Target: Peptidase A2 domain-containing protein, from Archaea
Target sequence: MTIKIPIEITEEKRCVVNTLIASPFIPKGLPIQFTIDTGSPTTMISEYEAKNTLSIDISKLKRNPKSIGGFGEGTTGAYTLPNICLCLVKEDGGLFQQTFDQILIIEKSKRLDKKKGGKIRKYMIPNVIGVDFFLLSGLKMFIDFKNKIAYFEK
Starting binder sequence: MKEELKKVGLVLAVYFDFEGNKELYDEITEELVEVFGEEFVERAFSILYSMAKPFKGNPEKLEKMAKNLVEFWLEKIEKFEK

Computed interface scores, not experiments, stand behind every statement about binding in this document, and the structures are computed too.

## Ser50Tyr

The baseline is always the best design so far, which here is the starting binder. What happens if the small Ser50 on its helix 3 becomes a large aromatic residue?

Prediction: Ser50Tyr ranks lower, so the baseline stays as it is. Ser50 has only slight contact with the target's Glu8 and Asn18. Tyr50 touches both more fully and adds a hydrogen bond to Glu8, so the contacts alone do not explain the drop. One inference is that placing so large a side chain here costs more than the new contacts return.

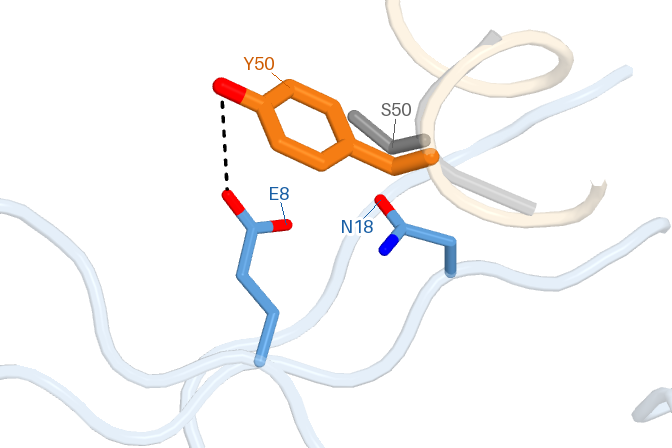
Close-up of Ser50Tyr beside the target's Glu8 and Asn18, with the old side chain in gray, the new one in orange and the target's residues in blue. Each close-up shows one of several predicted models, with close polar atoms joined by dashes; the discussion ignores those that don't recur across predictions.

## Leu69Trp

Leu69 is on the binder's helix 4 and faces greasy target residues. Does a bigger greasy side chain serve better?

Prediction: Leu69Trp is expected to reduce affinity, and the baseline is kept. Leu69 rests against the target's Leu20, Val89 and Leu95. Trp69 still meets Leu20 and Val89 but loses Leu95. Probably the broad, rigid ring system does not fit the space that the smaller, branched leucine fills.

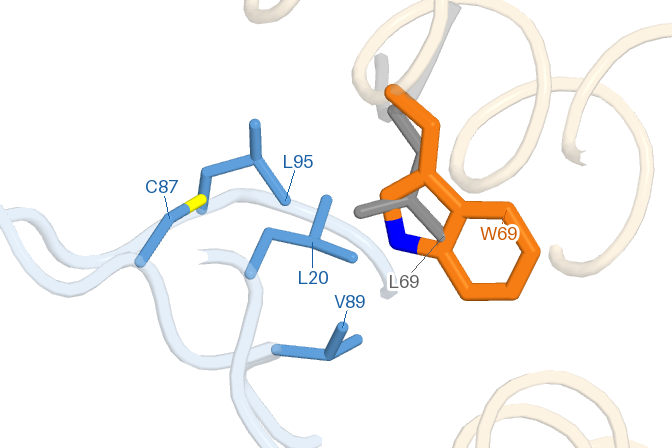
Close-up of Leu69Trp with the target's Leu20, Cys87, Val89 and Leu95.

## Lys7Thr

Lys7 sits on the binder's helix 1, near the target's Lys28. What does a shorter, uncharged side chain do there?

Prediction: Lys7Thr is expected to enhance affinity, and this variant becomes the new baseline. Lys7 touches Lys28 and Leu30, but it also brings one positive charge close to another. Thr7 keeps the contact with Lys28 and gives up Leu30. The likely benefit is the removal of the repulsion between the two lysines. Elsewhere, the binder's Met51 gains contact with the target's Leu20, while Phe72 loses Leu95.

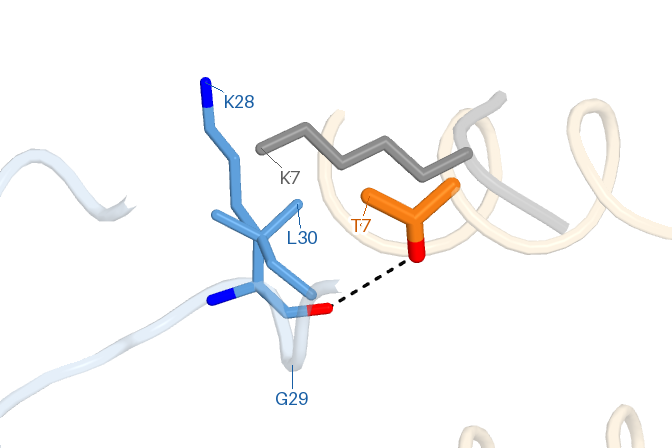
Close-up of Lys7Thr near the target's Lys28, Gly29 and Leu30.

## Ile47Val

Ile47, on the binder's helix 3, lies against a mixed patch of the target. Does trimming it by one carbon matter?

Prediction: Ile47Val ranks level with the baseline, which does not change. Ile47 contacts the target's Asn18, Pro31, Ile32 and Gln33. Val47 keeps the first three and loses only Gln33. The two side chains are similar in shape and equally greasy, which probably explains the small effect.

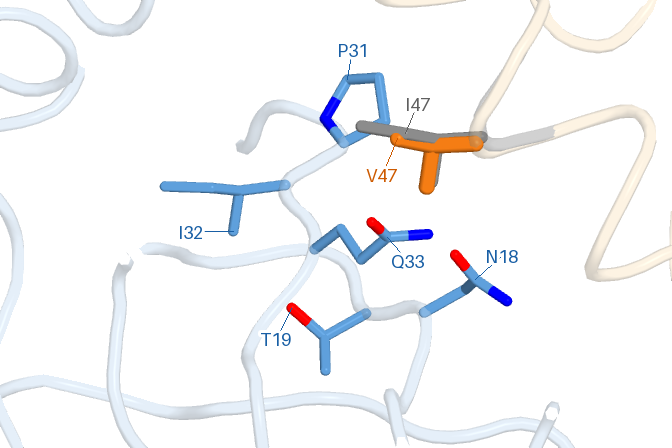
Close-up of Ile47Val with the target's Asn18, Thr19, Pro31, Ile32 and Gln33.

## Asn68Ser

Asn68 is on the binder's helix 4, and its side chain hydrogen-bonds to the backbone of the target's Gly93. Can a shorter polar residue replace it?

Prediction: Little change is expected from Asn68Ser, and the baseline carries on. Ser68 loses the hydrogen bond to Gly93 but still touches the target's Leu95. Nearby, the binder's Met65 picks up contact with Gly93 and Phe72 regains Leu95. These neighboring contacts may make up for the lost bond.

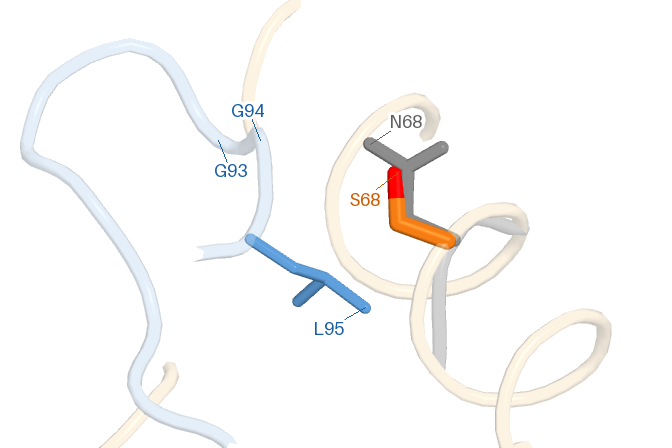
Close-up of Asn68Ser near the target's Gly93, Gly94 and Leu95.

## Ile47Phe

Position 47 again, now in the other direction: what if Ile47 grows into an aromatic ring?

Prediction: Ile47Phe is expected to reduce affinity strongly, and the baseline is retained. Phe47 gains the target's Thr19 and Leu20 but gives up Ile32 and Gln33. The disturbance spreads: the binder's Thr7 loses Lys28, Leu48 loses Pro31 and Met51 loses Thr19, although Arg43 gains Thr53 and Phe72 gains Leu95. The ring is probably too large for a place where valine does as well as isoleucine.

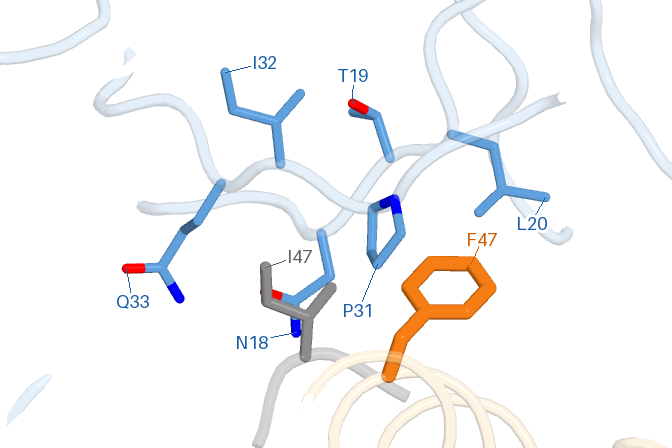
Close-up of Ile47Phe with the target's Asn18, Thr19, Leu20, Pro31, Ile32 and Gln33.

## Lys61Ser

Lys61, on the binder's helix 4, reaches toward the target's Asp92. What if that long side chain is cut short?

Prediction: Lys61Ser ranks lower and is not carried forward. Lys61 has a solid contact with Asp92, whereas Ser61 only grazes Asp92 and Gly93. The binder's Phe55 now touches Asp92, but this does not rescue the ranking. Loss of reach is the simplest likely reason.

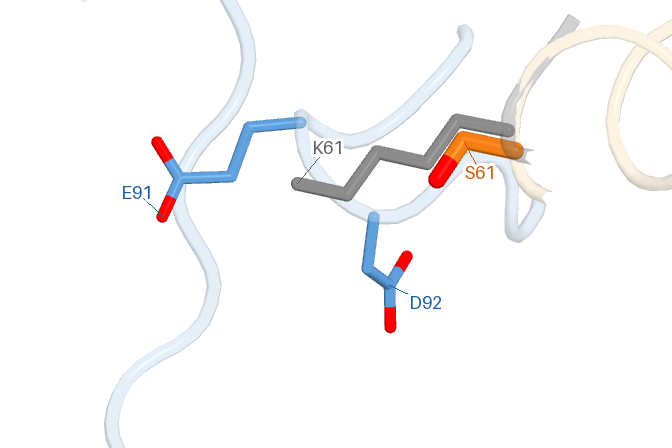
Close-up of Lys61Ser near the target's Glu91 and Asp92.

## Arg43Lys + Phe55Gln + Leu69Glu

Three swaps come together: Arg43Lys and Phe55Gln on the binder's helix 3, and Leu69Glu on helix 4. Do new polar contacts repay the lost greasy ones?

Prediction: The triple variant is expected to reduce affinity, so the baseline stands. Arg43 hydrogen-bonds to the target's Thr53, while Lys43 forms a salt bridge with Glu49 instead. Phe55 touches Val89, Glu91 and Gly93; Gln55 trades this for side-chain hydrogen bonds to the backbone of Lys90 and Glu91. Glu69 keeps Leu20 but loses Val89 and Leu95. Elsewhere, Ser50 loses its hydrogen bond to Glu8, and Trp73 loses both its bond to the Gly29 backbone and its contact with Pro31, though it gains Ile21. A charged residue at greasy position 69 is a plausible cost, but the three swaps cannot be separated.

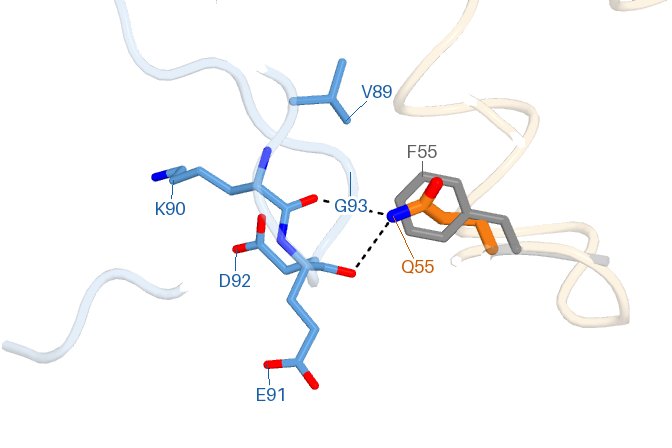
Close-up of Phe55Gln near the target's Val89, Lys90, Glu91, Asp92 and Gly93.

## Trp73Tyr

Trp73, on the binder's helix 4, touches the target's Leu20, Gly29, Leu30 and Pro31, and its side chain hydrogen-bonds to the Gly29 backbone. Is a smaller aromatic residue enough?

Prediction: Trp73Tyr ranks about the same, and the baseline does not move. Tyr73 keeps the hydrogen bond and every contact except Pro31, while the binder's Thr7 loses Lys28. Since tyrosine is also aromatic and can also form hydrogen bonds, a similar result is reasonable.

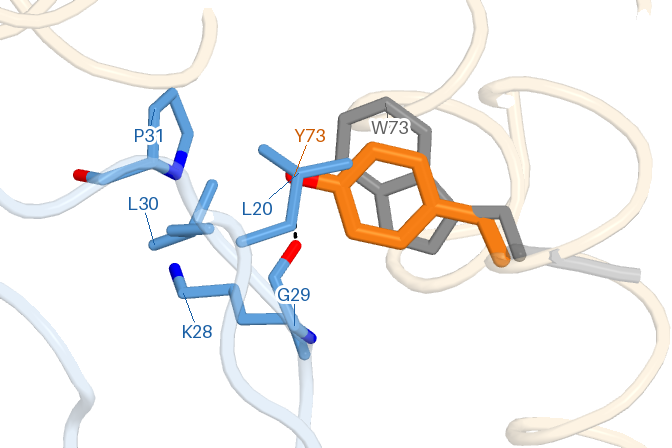
Close-up of Trp73Tyr with the target's Leu20, Lys28, Gly29, Leu30 and Pro31.

## Trp73Ser

Now the aromatic ring at position 73 goes altogether. Can a tiny polar residue stand in for it?

Prediction: Trp73Ser is expected to enhance affinity by a large margin, and it becomes the new baseline. Ser73 gives up all of Trp73's listed contacts and makes one side-chain hydrogen bond to the backbone of the target's Lys28. On helix 1, the binder's Thr7 shifts from Lys28 to Gly29, touching it and hydrogen-bonding to its backbone, and Lys6 gains contact with Lys28. Removing the bulky ring may let helix 1 settle better, but the contacts do not prove it.

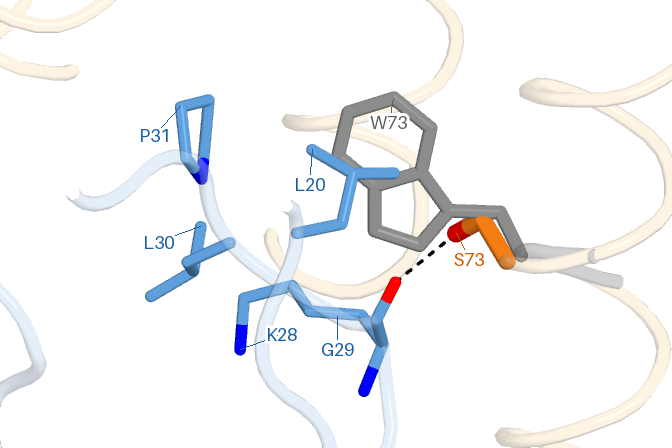
Close-up of Trp73Ser with the target's Leu20, Lys28, Gly29, Leu30 and Pro31.

## Pro54Asn

Pro54, on the binder's helix 3, touches the target's Pro6. Does the ranking depend on proline here?

Prediction: Pro54Asn leaves the expected affinity about where it was, and the baseline is unchanged. Asn54 still touches Pro6, and no other contact changes. This single contact seems to tolerate either side chain.

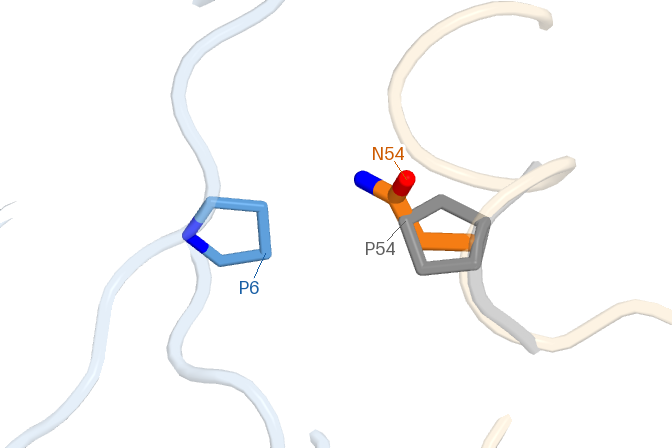
Close-up of Pro54Asn beside the target's Pro6.

## Lys6Met + Ile47Val + Lys76Met

Two lysines, Lys6 on the binder's helix 1 and Lys76 on helix 4, become methionine, while Ile47 becomes valine. What does the set do?

Prediction: The triple variant ranks higher and is the new baseline. Met6 still touches the target's Lys28, and Met76 still touches Ala22 and Cys85, as the lysines did. Val47 again loses only Gln33. The binder's Ala44 gains Pro31, while Glu3 loses contact with Lys28, Ser50 its hydrogen bond to Glu8, and Lys64 its bond to the Asp92 backbone. Ile47Val made little difference alone on an earlier baseline, so the gain may come from swapping charged side chains for greasy ones, including one beside Lys28. No variant isolates either methionine.

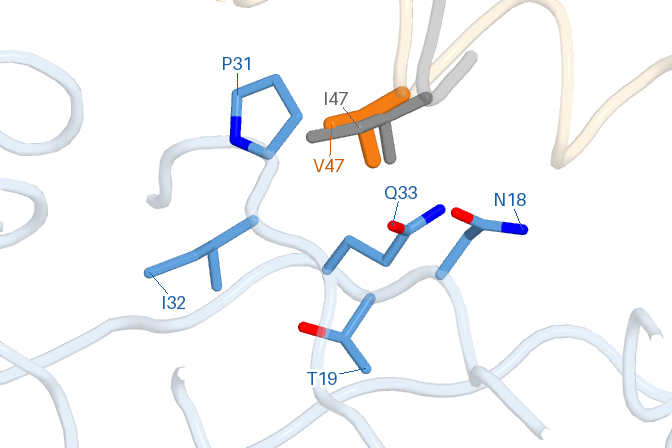
Close-up of Ile47Val with the target's Asn18, Thr19, Pro31, Ile32 and Gln33.

## Lys61Glu

Position 61 returns, this time with its charge reversed opposite the target's Asp92. Does the sign of the charge matter?

Prediction: Lys61Glu ranks about equal to the baseline, which is kept. Glu61 still touches Asp92 despite the like charge, and the binder's Pro54 loses Pro6. Taken with the weaker Lys61Ser, this suggests that a side chain long enough to reach matters more here than its charge.

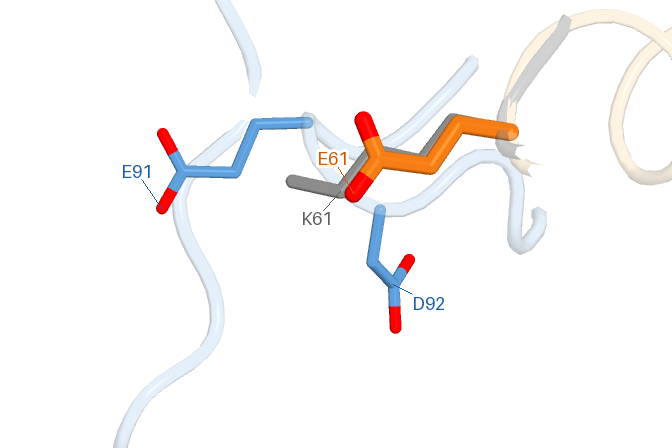
Close-up of Lys61Glu near the target's Glu91 and Asp92.

## Met65Ala

Met65, on the binder's helix 4, touches the target's Val89. How much is lost if the side chain shrinks to a single carbon?

Prediction: No real change in affinity is expected from Met65Ala, and the baseline stays. Ala65 loses Val89 but touches Gly93 instead. The long methionine side chain therefore seems to add little at this position.

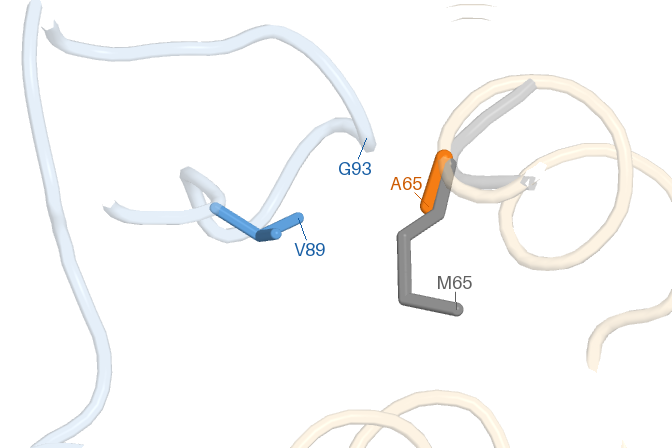
Close-up of Met65Ala near the target's Val89 and Gly93.

## Ala44Tyr + Leu48Asn + Ile77Ala

Two swaps fall on the binder's helix 3, Ala44Tyr and Leu48Asn, and one on helix 4, Ile77Ala. Can a large ring at 44 offset smaller or more polar neighbors?

Prediction: The combination ranks far lower, and the baseline remains. Tyr44 keeps the target's Pro31 and adds Leu30, but Asn48 has no lasting contact where Leu48 met Pro31. Ala77 keeps its backbone hydrogen bond with Pro27 and loses Lys28. Around Lys28, the binder's Glu3 trades its salt bridge for simple contact and Met6 lets go; Thr7 also loses its bond to Gly29. Lys64 gains a bond to the Asp92 backbone. Polar Asn48 against a greasy surface is a likely problem, but this variant cannot single it out.

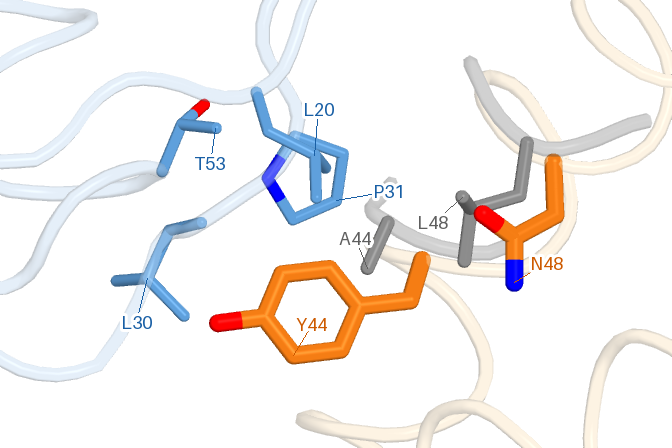
Close-up of Ala44Tyr + Leu48Asn with the target's Leu20, Leu30, Pro31 and Thr53.

## Leu48Gln

Here position 48 is tested alone. Can a longer polar side chain replace leucine?

Prediction: Leu48Gln is expected to reduce affinity greatly, so the baseline holds. Gln48 makes only faint contact with the target's Leu20 and Pro31. The binder's Phe40 also loses Leu30, Ala44 loses Pro31 and Phe72 loses Ala22, while Leu10 gains Pro31 and Lys64 gains a bond to the Asp92 backbone. Most likely, a polar group is a poor match for this greasy spot.

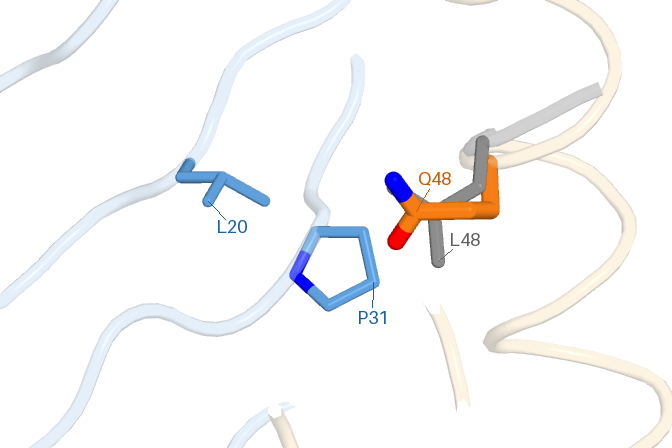
Close-up of Leu48Gln near the target's Leu20 and Pro31.

## Phe55Tyr

Phe55, on the binder's helix 3, touches the target's Val89, Glu91 and Gly93. What does adding a hydroxyl group do?

Prediction: Phe55Tyr ranks on a par with the baseline, which is not replaced. Tyr55 keeps Val89 and Glu91, loses Gly93, and gains a side-chain hydrogen bond to the backbone of Lys90. The aromatic ring is preserved, and the gain and loss may roughly cancel.

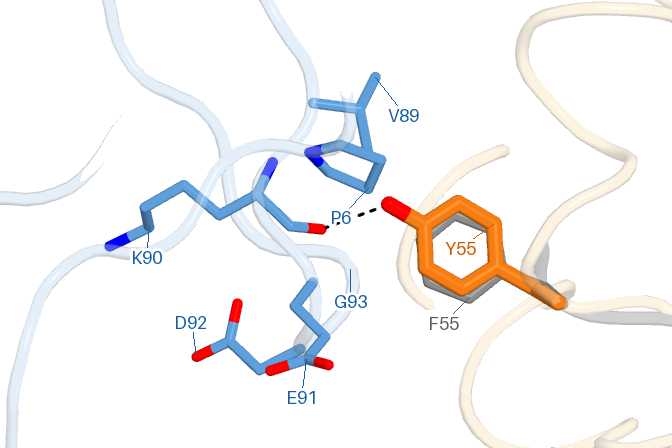
Close-up of Phe55Tyr with the target's Pro6, Val89, Lys90, Glu91, Asp92 and Gly93.

## Met6Asn + Thr7Ile + Ala44Thr

Met6Asn and Thr7Ile alter the binder's helix 1, and Ala44Thr alters helix 3. What if 6 turns polar while 7 turns greasy?

Prediction: This variant ranks lower, and the baseline is kept. Asn6 has only weak contact with the target's Lys28 and Leu30. Ile7 reaches Leu20, Lys28 and Pro31 but cannot make Thr7's side-chain hydrogen bond to Gly29. Thr44 still touches Pro31. The binder's Glu3 loses its salt bridge with Lys28 while Glu81 gains one; Glu4 also gains Lys28, Arg43 bonds to Thr53, and Leu69 loses Val89. Losing the Gly29 bond may hurt, but the swaps are not separated.

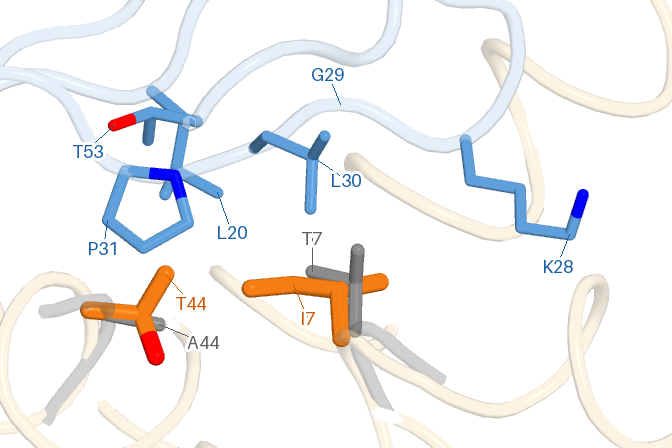
Close-up of Thr7Ile + Ala44Thr with the target's Leu20, Lys28, Gly29, Leu30, Pro31 and Thr53.

## Ser50Pro

Position 50 comes back with a compact, rigid residue. Is proline tolerated in this helix?

Prediction: Ser50Pro ranks much the same, and the baseline is not replaced. Pro50, like Ser50, only skims the target's Glu8 and Asn18, and the binder's Pro54 loses Pro6. With so little contact before or after, a small effect is unsurprising.

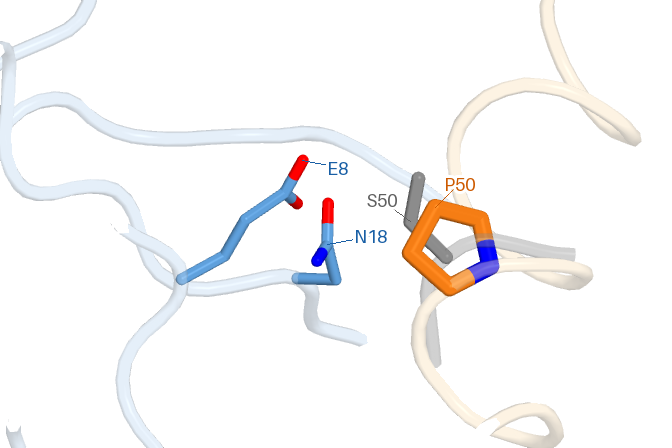
Close-up of Ser50Pro near the target's Glu8 and Asn18.

## The final design

The best design overall is the baseline set by Lys6Met + Ile47Val + Lys76Met, which also carries Lys7Thr and Trp73Ser. It is predicted to bind far better than the starting binder.

Final binder sequence: MKEELMTVGLVLAVYFDFEGNKELYDEITEELVEVFGEEFVERAFSVLYSMAKPFKGNPEKLEKMAKNLVEFSLEMIEKFEK

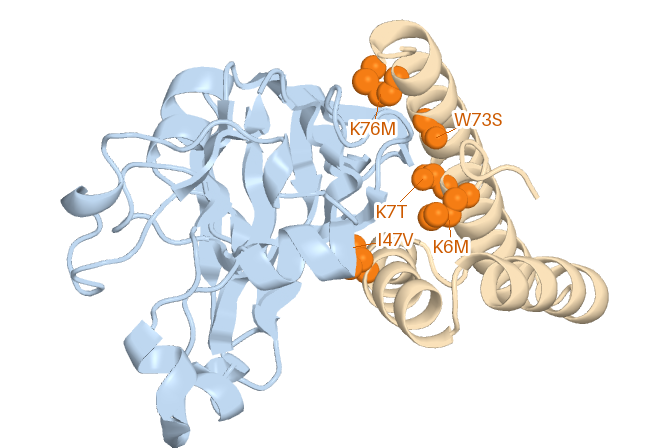
The whole final complex, with the target in pale blue, the binder in pale orange and the side chains that differ from the start shown as orange spheres.

## What this target wants from a binder

The predictions favor a greasy core on helices 3 and 4. Binder position 48 needs leucine against the target's Pro31: glutamine alone ranks far lower, and asparagine does so within a set. Position 47 wants a mid-sized branched side chain, valine or isoleucine, and not phenylalanine. Position 69 favors leucine against Leu20, Val89 and Leu95; tryptophan ranks lower, as does a set containing glutamate. Position 55 accepts phenylalanine or tyrosine, while glutamine appears only in a weaker set.

Around the target's Lys28 and Gly29, avoid extra positive charge and bulk. Threonine is favored over lysine at position 7, and serine is strongly favored over tryptophan or tyrosine at 73. Methionine at 6 and 76 belongs to a favored set, but its separate value is unknown.

Near Asp92, position 61 needs reach: lysine and glutamate rank alike, and serine ranks lower. Positions 54, 65 and 68 tolerate the single swaps tried, so they are poor places to expect large gains. Position 50 accepts serine or proline but not tyrosine, a reminder that an added hydrogen bond does not guarantee a better prediction.